Client: The target is a FAS1 domain-containing protein: MADIVDIAVGAGSFQTLVTAVQVAGLVETLKSPGPFTVFAPNDDAFAKLPPGTIQTLVQNIPQLTRILTYHVVPGKLTRDDLAQLGTVTSVEGSSIKIDCTDGFEVKNATVVAADIIADNGVIHVIDTVILMG

My starting nanobody, numbered sequentially like the target, is: QVQLVESGGGLVQAGGSLRLSCAASGYDFDNYTVGWFRQAPGKEREGVAAMNLREGATLYADSVKGRFTISRDKGKNTVYLQMDSLKPEDTATYYCAAFRHIRGRVEDEHWGQGTQVTVSS

Predicted starting complex, target first:
């Protein structure tokens, strides 16, 4: 019933992420059967970005797409699954390091709400936007 | 093949308004995200606004938010940039561009030729 996009829209705390996904044209992809695991920055996470960062995203829509797909991993991966894997590969193609030894860290971000189950995947809410490299 | 033509540029005094148009020809335009970009002499091109034509979602650069409005006329296959409260810093060549995603990648990218906007003090 509720896919990843439905949950993000309904929560109200992902307004920037939802807008970015819509502008990038990724809604249809993220509503497909997947499954997907999404590391979803909330609005507070986007607010941590330097001034002018949104301007950079509109400058290069292909780059916006790559950043958004870096937050998406194939599979329905819970915290425990991610801890066992240690490293995952995003839809964008780059690696993401997982560290669950003291909390739940995804690259440089902390997961603030884990294991939100959707019809087509799992959402883990993160406190910082993650970037390739 | 999508072709884009910008119009509506010109000279305007600070505080004034202009409305830019991006007229599109071609098949399946509603599956694109359209962006407005600008480039002043000696500066890098910067995006100012974008609109996904299917979803209607918009995104603005902080420097223009509240002053510029992107919109569309579905009947005319045209996207607009309404520019209000113009400043000399807005002086640039303005371009529209259309992007289409297939399977999460940009597969199609088209640019217009540009229209000059000059804002005098």
């Amino acid at each position: 019933m509720a896919d990843i996009v439905d949950i993000a829209v309904g929560a109200g705390s992902f307004q920037t992420l939802v807008t970015a996904v819509q502008v990038a044209g990724l809604v249809e992809t993220l509503k497909s059967p997947g499954p997907f695991t999404v590391f979803a920055p909330n609005d507070d996470a986007f607010a941590k970005l330097p001034p002018g960062t949104i301007q950079t995203l509109v400058q290069n829509i292909p780059q916006l797409t790559r950043i958004l797909t870096y937050h998406v991993v194939p599979g329905k991966l819970t915290r425990d699954d991610l801890a066992q894997l240690g490293t995952v590969t995003s839809v964008e193609g780059s690696s993401i390091k997982i560290d669950c030894t003291d909390g739940f860290e995804v690259k440089n971000a902390t997961v603030v709400a884990a294991d939100i189950i959707a019809d087509n995947g799992v959402i883990h809410v993160i406190d910082t936007v993650i970037l390739m490299g | 093949q999508v072709q884009l033509v910008e119009s509506g540029g010109g000279l305007v005094q600070a505080g004034g308004s202009l409305r830019l148009s991006c007229a599109a020809s071609g098949y399946d335009f509603d599956n694109y995200t359209v962006g407005w970009f600008r480039q002043a002499p000696g500066k890098e091109r910067e995006g100012v606004a974008a609109m996904n034509l299917r979803e209607g979602a918009t995104l603005y650069a902080d420097s223009v938010k509240g002053r510029f409005t992107i919109s569309r006329d579905k009947g005319k296959n045209t996207v607009y940039l309404q520019m209000d409260s113009l400043k000399p810093e807005d002086t640039a060549t303005y371009y529209c561009a259309a992007f289409r995603h297939i399977r999460g990648r940009v597969e199609d990218e088209h640019w217009g030729q540009g229209t000059q906007v000059t804002v005098s003090s």

Consultant: Every structure and binding effect here is a computed estimate, untested by experiment.

Client: The first mutant combines A57I, T58S and L59G in CDR2. Nanobody A57 rests on target Q22, T58 grazes T19 and V23, and L59 lies against V23 and V58. What happens?

Consultant: Computed binding goes down, so the starting design remains the current lead. The model cannot place this mutant reliably. Isoleucine may crowd Q22, or glycine may leave a hydrophobic gap, but the edits cannot be separated.

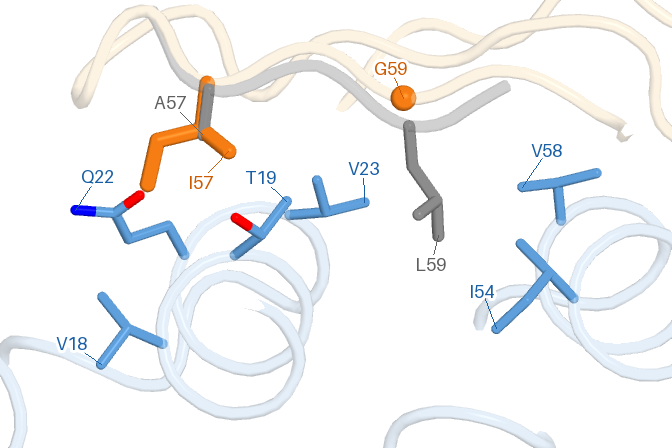
L59G and A57I overlaid on the earlier pose near target Q22, V23 and V58, with old side chains gray, new ones orange and target residues blue. The close-ups each come from a single predicted structure, whose polar contacts are dashed; only those that persist from model to model count as bonds in the text.

Client: What about A57G alone, removing the methyl group that meets target Q22?

Consultant: It is far more likely to bind, by the model, and becomes the current lead. Glycine only brushes target T19, Q22 and V23. Nanobody N52 loses its hydrogen bond to Q22, but T33 reaches target I61, and E55 gains contact with G25 and a hydrogen bond to the L26 backbone. Dropping the methyl probably lets CDR2 settle better against the helix.

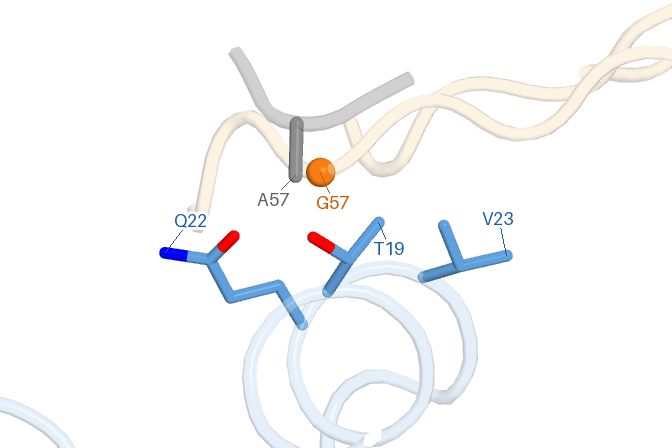
A57G beside target T19, Q22 and V23.

Client: Next door, nanobody T58 has only glancing contact with target T19 and V23. How does T58A fare?

Consultant: Computed binding is about level, and the edit is not kept. Alanine skims the same two residues, suggesting that threonine's hydroxyl contributes little here.

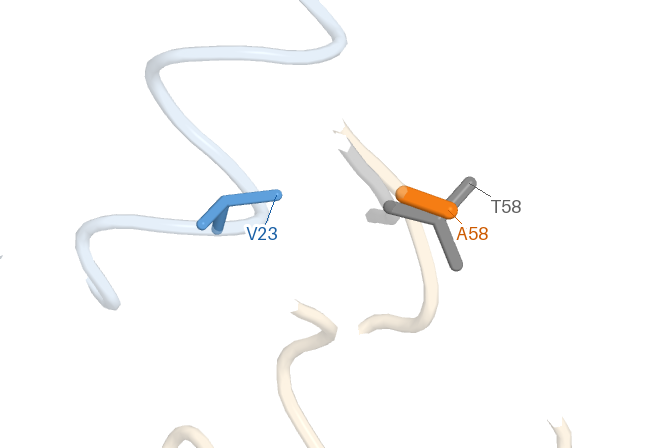
T58A near target V23.

Client: And T33G with H101F? In CDR1, T33 hydrogen-bonds to the target's V23 backbone and touches V23 and I61. In CDR3, H101 hydrogen-bonds to the A24 backbone and rests on A24 and G25.

Consultant: The predicted effect is strongly negative, with no dependable pose. Both edits remove side chains that bond to the target's backbone, so either could be responsible.

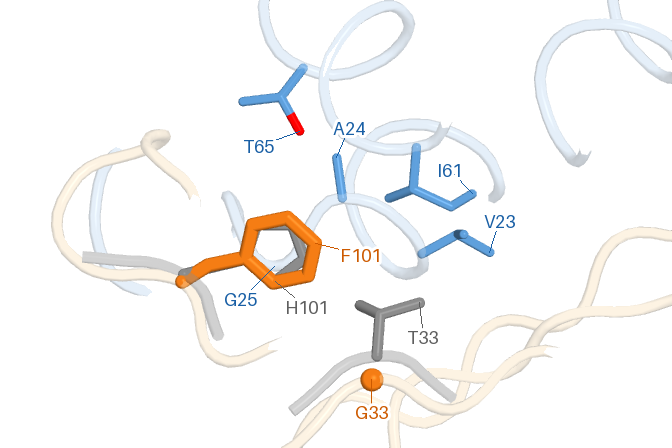
H101F and T33G with target V23, A24, G25, I61 and T65.

Client: Nanobody N52, in CDR2, sits against target Q22 and V23. What does N52F do?

Consultant: Computed binding drops steeply, and no convincing complex emerges. A phenyl ring is probably too bulky this close to the helix, and it cannot hydrogen-bond as asparagine can.

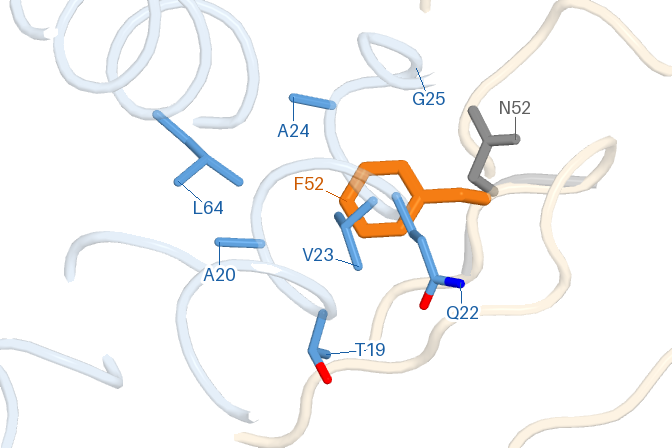
N52F superimposed on the earlier pose, near target Q22, V23 and A24.

Client: In CDR3, F99 leans on target I61 and P62. What about F99W?

Consultant: The predicted effect is roughly neutral, so the current lead stands. Tryptophan covers the same pair, while nanobody V106 gains target T65 and H101 loses G25. This hydrophobic patch seems to accept a larger ring without rewarding it.

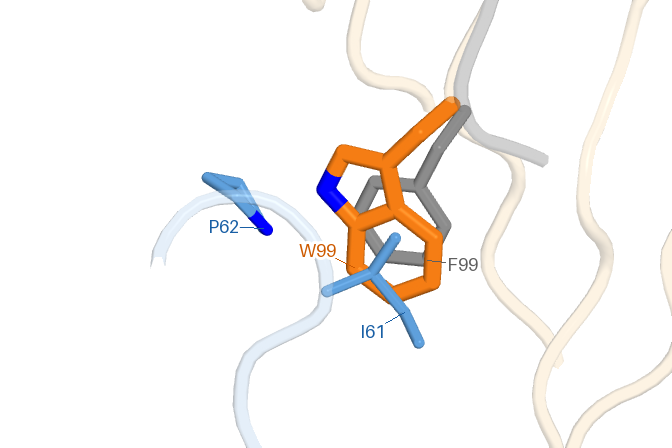
F99W against target I61 and P62.

Client: Suppose we pair T33W with H101W, replacing the residues that hydrogen-bond to the target backbone at V23 and A24.

Consultant: That mutant is much less likely to bind, by the model, and its placement is uncertain. Two large rings may overcrowd this stretch, and threonine's hydroxyl is gone again. Neither edit can be singled out.

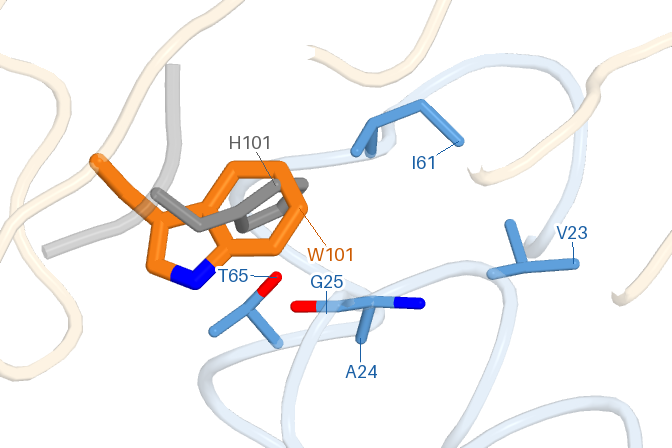
H101W laid onto the earlier pose, with target A24, G25, I61 and T65.

Client: How about L59H, where the leucine contacts target V23 and V58?

Consultant: Computed binding falls sharply, and the model finds no trustworthy arrangement. Two valines make a greasy surface that presumably suits leucine better than a polar ring.

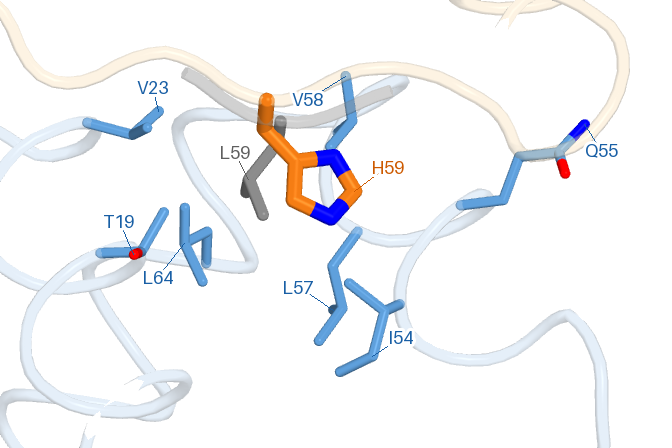
L59H among target T19, V23, I54 and V58.

Client: T33V swaps a hydroxyl for a methyl on the residue that touches target V23 and I61 and bonds to V23's backbone. What follows?

Consultant: The predicted effect is large and negative, again without a reliable pose. Valine is nearly threonine's shape, which points to the hydrogen bond as the key loss. That could also account for the mutants containing T33G and T33W.

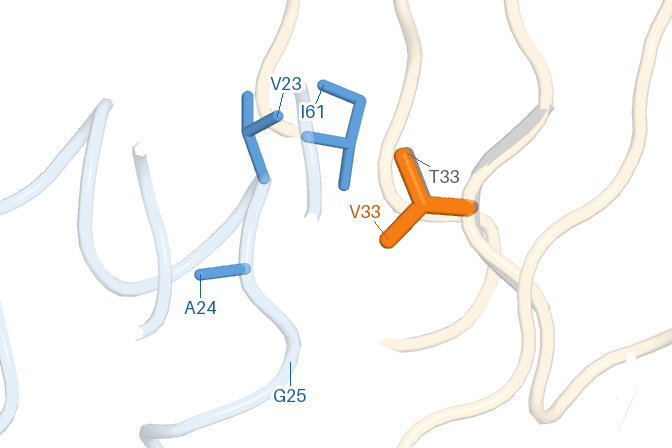
T33V overlaid on the earlier pose beside target V23, A24 and I61.

Client: Now E55Y with G57A. Nanobody E55 touches target Q22, G25 and V27 and hydrogen-bonds to the backbone of L26, V27 and E28. G57 brushes T19, Q22 and V23.

Consultant: This one is less likely to bind, by the model, and is set aside. Tyrosine lies on target Q22 and V27 and hydrogen-bonds to E28, while alanine meets Q22 again. Some hydrogen bonds appear elsewhere, but nanobody T33, F37 and N52 lose packing against target I61, Q59 and V23, respectively. Given the earlier A57G result, I suspect the restored methyl.

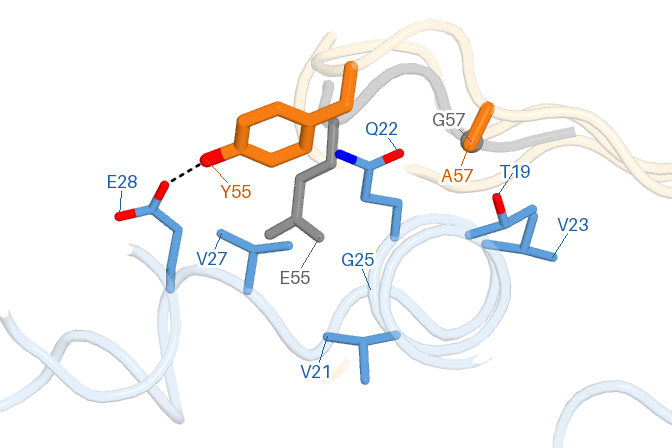
E55Y and G57A near target Q22, V23, V27 and E28.

Client: What if E55Y comes with H101F instead? That replaces the glutamate bonded to the target's L26–E28 backbone and the histidine on A24 and G25.

Consultant: Computed binding goes up, making this the current lead. Tyrosine makes the same contacts as before. Phenylalanine gives up the A24 hydrogen bond but spans target A24, G25, I61 and T65. Nanobody N52 and the G57 backbone gain hydrogen bonds to Q22, though T33 loses I61 and N52 loses V23. Broader nonpolar coverage may help, as may removing a negative charge near target E28, but the credit belongs to the pair.

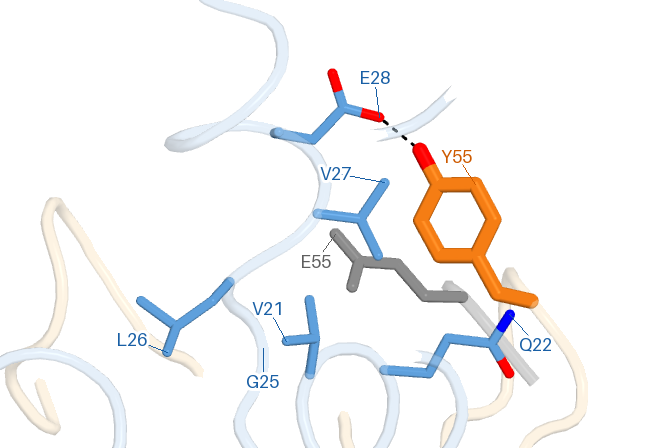
E55Y beside target Q22, L26, V27 and E28.

Client: What does T58A do in this background? The threonine still just grazes target T19 and V23.

Consultant: This time the predicted effect is positive, and the edit joins the current lead. Alanine's contacts are equally faint, so they do not explain the gain. An edit's value can apparently depend on the rest of the design.

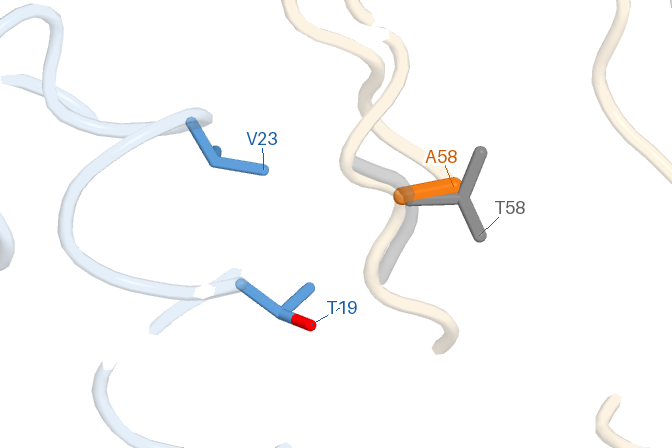
T58A next to target T19 and V23.

Client: Consider T33M, Y55Q and A58V together. Nanobody T33 holds target V23, Y55 engages Q22, V27 and E28, and A58 skims T19 and V23.

Consultant: The mutant is far less likely to bind, by the model, which cannot settle on a pose. Losing T33's hydroxyl could be enough, judging by T33V, although the other edits may contribute.

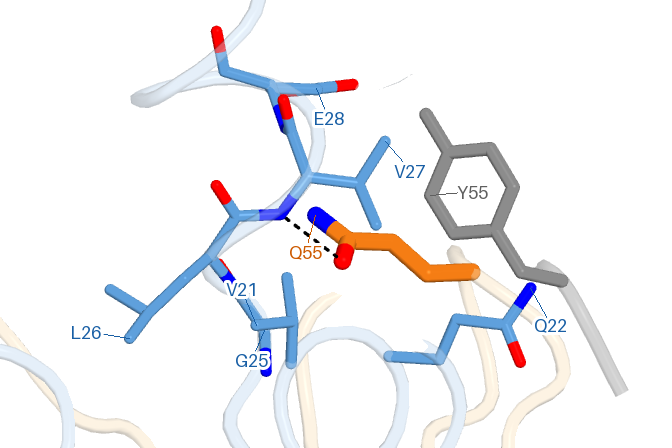
Y55Q near target Q22, V27 and E28.

Client: What about F99Y, I102R and R103G in CDR3? F99 now touches target I61, I102 has no steady partner, and R103 hardly reaches T29.

Consultant: Computed binding rises, and all three enter the current lead. Tyrosine covers both target I61 and P62, while R102 has no lasting contact and G103 only skims T29. Better ring packing is plausible, but so is a change in the loop's shape or flexibility.

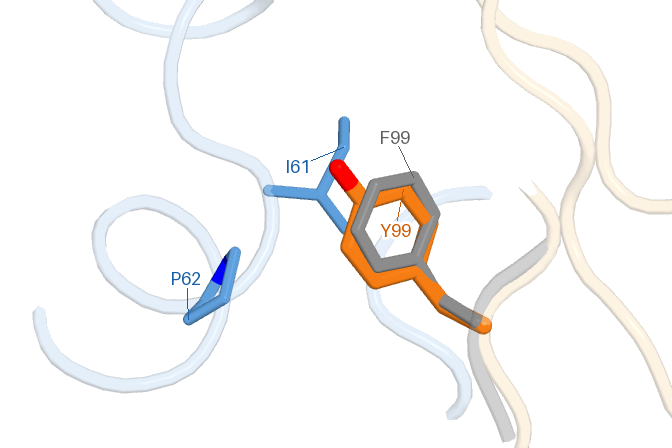
F99Y against target I61 and P62.

Client: And Y99L, replacing that ring on target I61 and P62?

Consultant: The predicted effect is negative, so tyrosine stays. Leucine keeps P62 but misses I61. In the nanobody framework, F37 loses target Q59, and D62 loses its hydrogen bond to the G52 backbone. A broad aromatic face seems to fit this patch better.

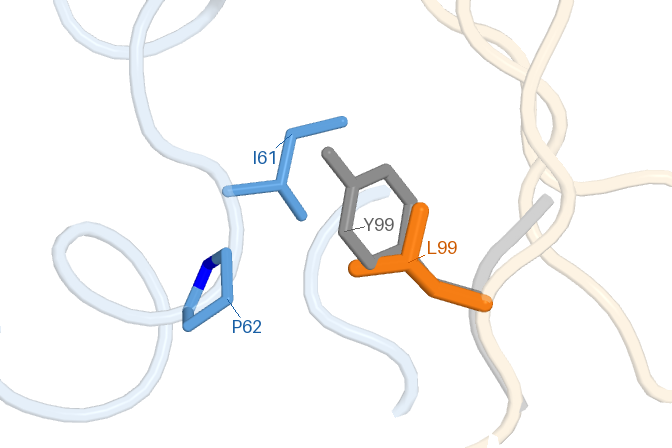
Y99L beside target I61 and P62.

Client: Nanobody L59 now rests on target T19 and V23. How does L59I compare?

Consultant: Computed binding is essentially unchanged, and leucine is retained. Isoleucine touches target V23 and V58, while nanobody D62 loses its bond to G52. Either branched hydrophobic side chain appears to serve.

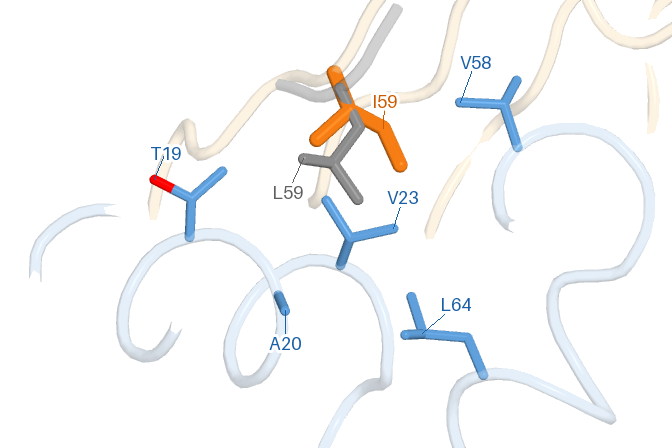
L59I among target T19, V23 and V58.

Client: Which design comes out best overall?

Consultant: The current lead, carrying E55Y, A57G, T58A, F99Y, H101F, I102R and R103G. Its interface is confidently predicted, and it is far more likely to bind than the starting design, by the model.

Its sequence is: QVQLVESGGGLVQAGGSLRLSCAASGYDFDNYTVGWFRQAPGKEREGVAAMNLRYGGALYADSVKGRFTISRDKGKNTVYLQMDSLKPEDTATYYCAAYRFRGGRVEDEHWGQGTQVTVSS

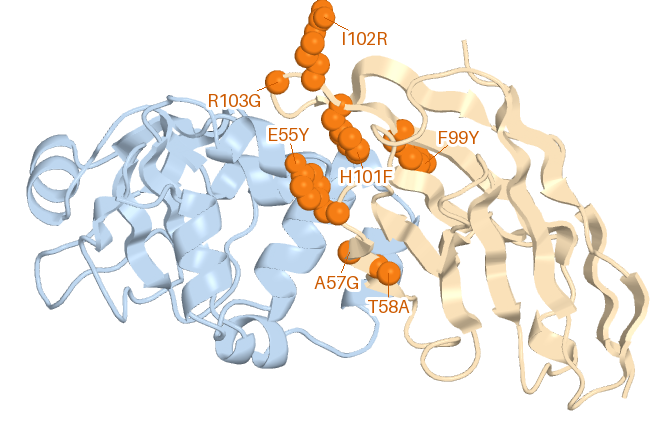
The whole final complex, target pale blue and nanobody pale orange, with side chains that differ from the start as orange spheres.

Client: So what does this target want from a binder?

Consultant: The predictions favor a close fit along the target helix bearing Q22 and V23. On the nanobody, that means threonine at 33 and a compact asparagine at 52, both hydrogen-bonding to the target backbone. Glycine at 57 appears to allow that fit, alanine suits 58, and 59 takes leucine or isoleucine against target V23.

They also favor an aromatic ring at nanobody 99, over target I61 and P62. Y55 on target Q22, V27 and E28 and F101 across A24, G25, I61 and T65 are supported as a pair. Around these, nanobody R54 forms a modelled salt bridge with target E28, V106 touches P62, and the framework meets G52, Q55 and Q59, though no edit probes those nanobody residues.

The predictions argue against losing the hydroxyl at nanobody 33, putting a bulky ring at 52, adding a side chain at 57, placing histidine at 59, or trading the ring at 99 for leucine.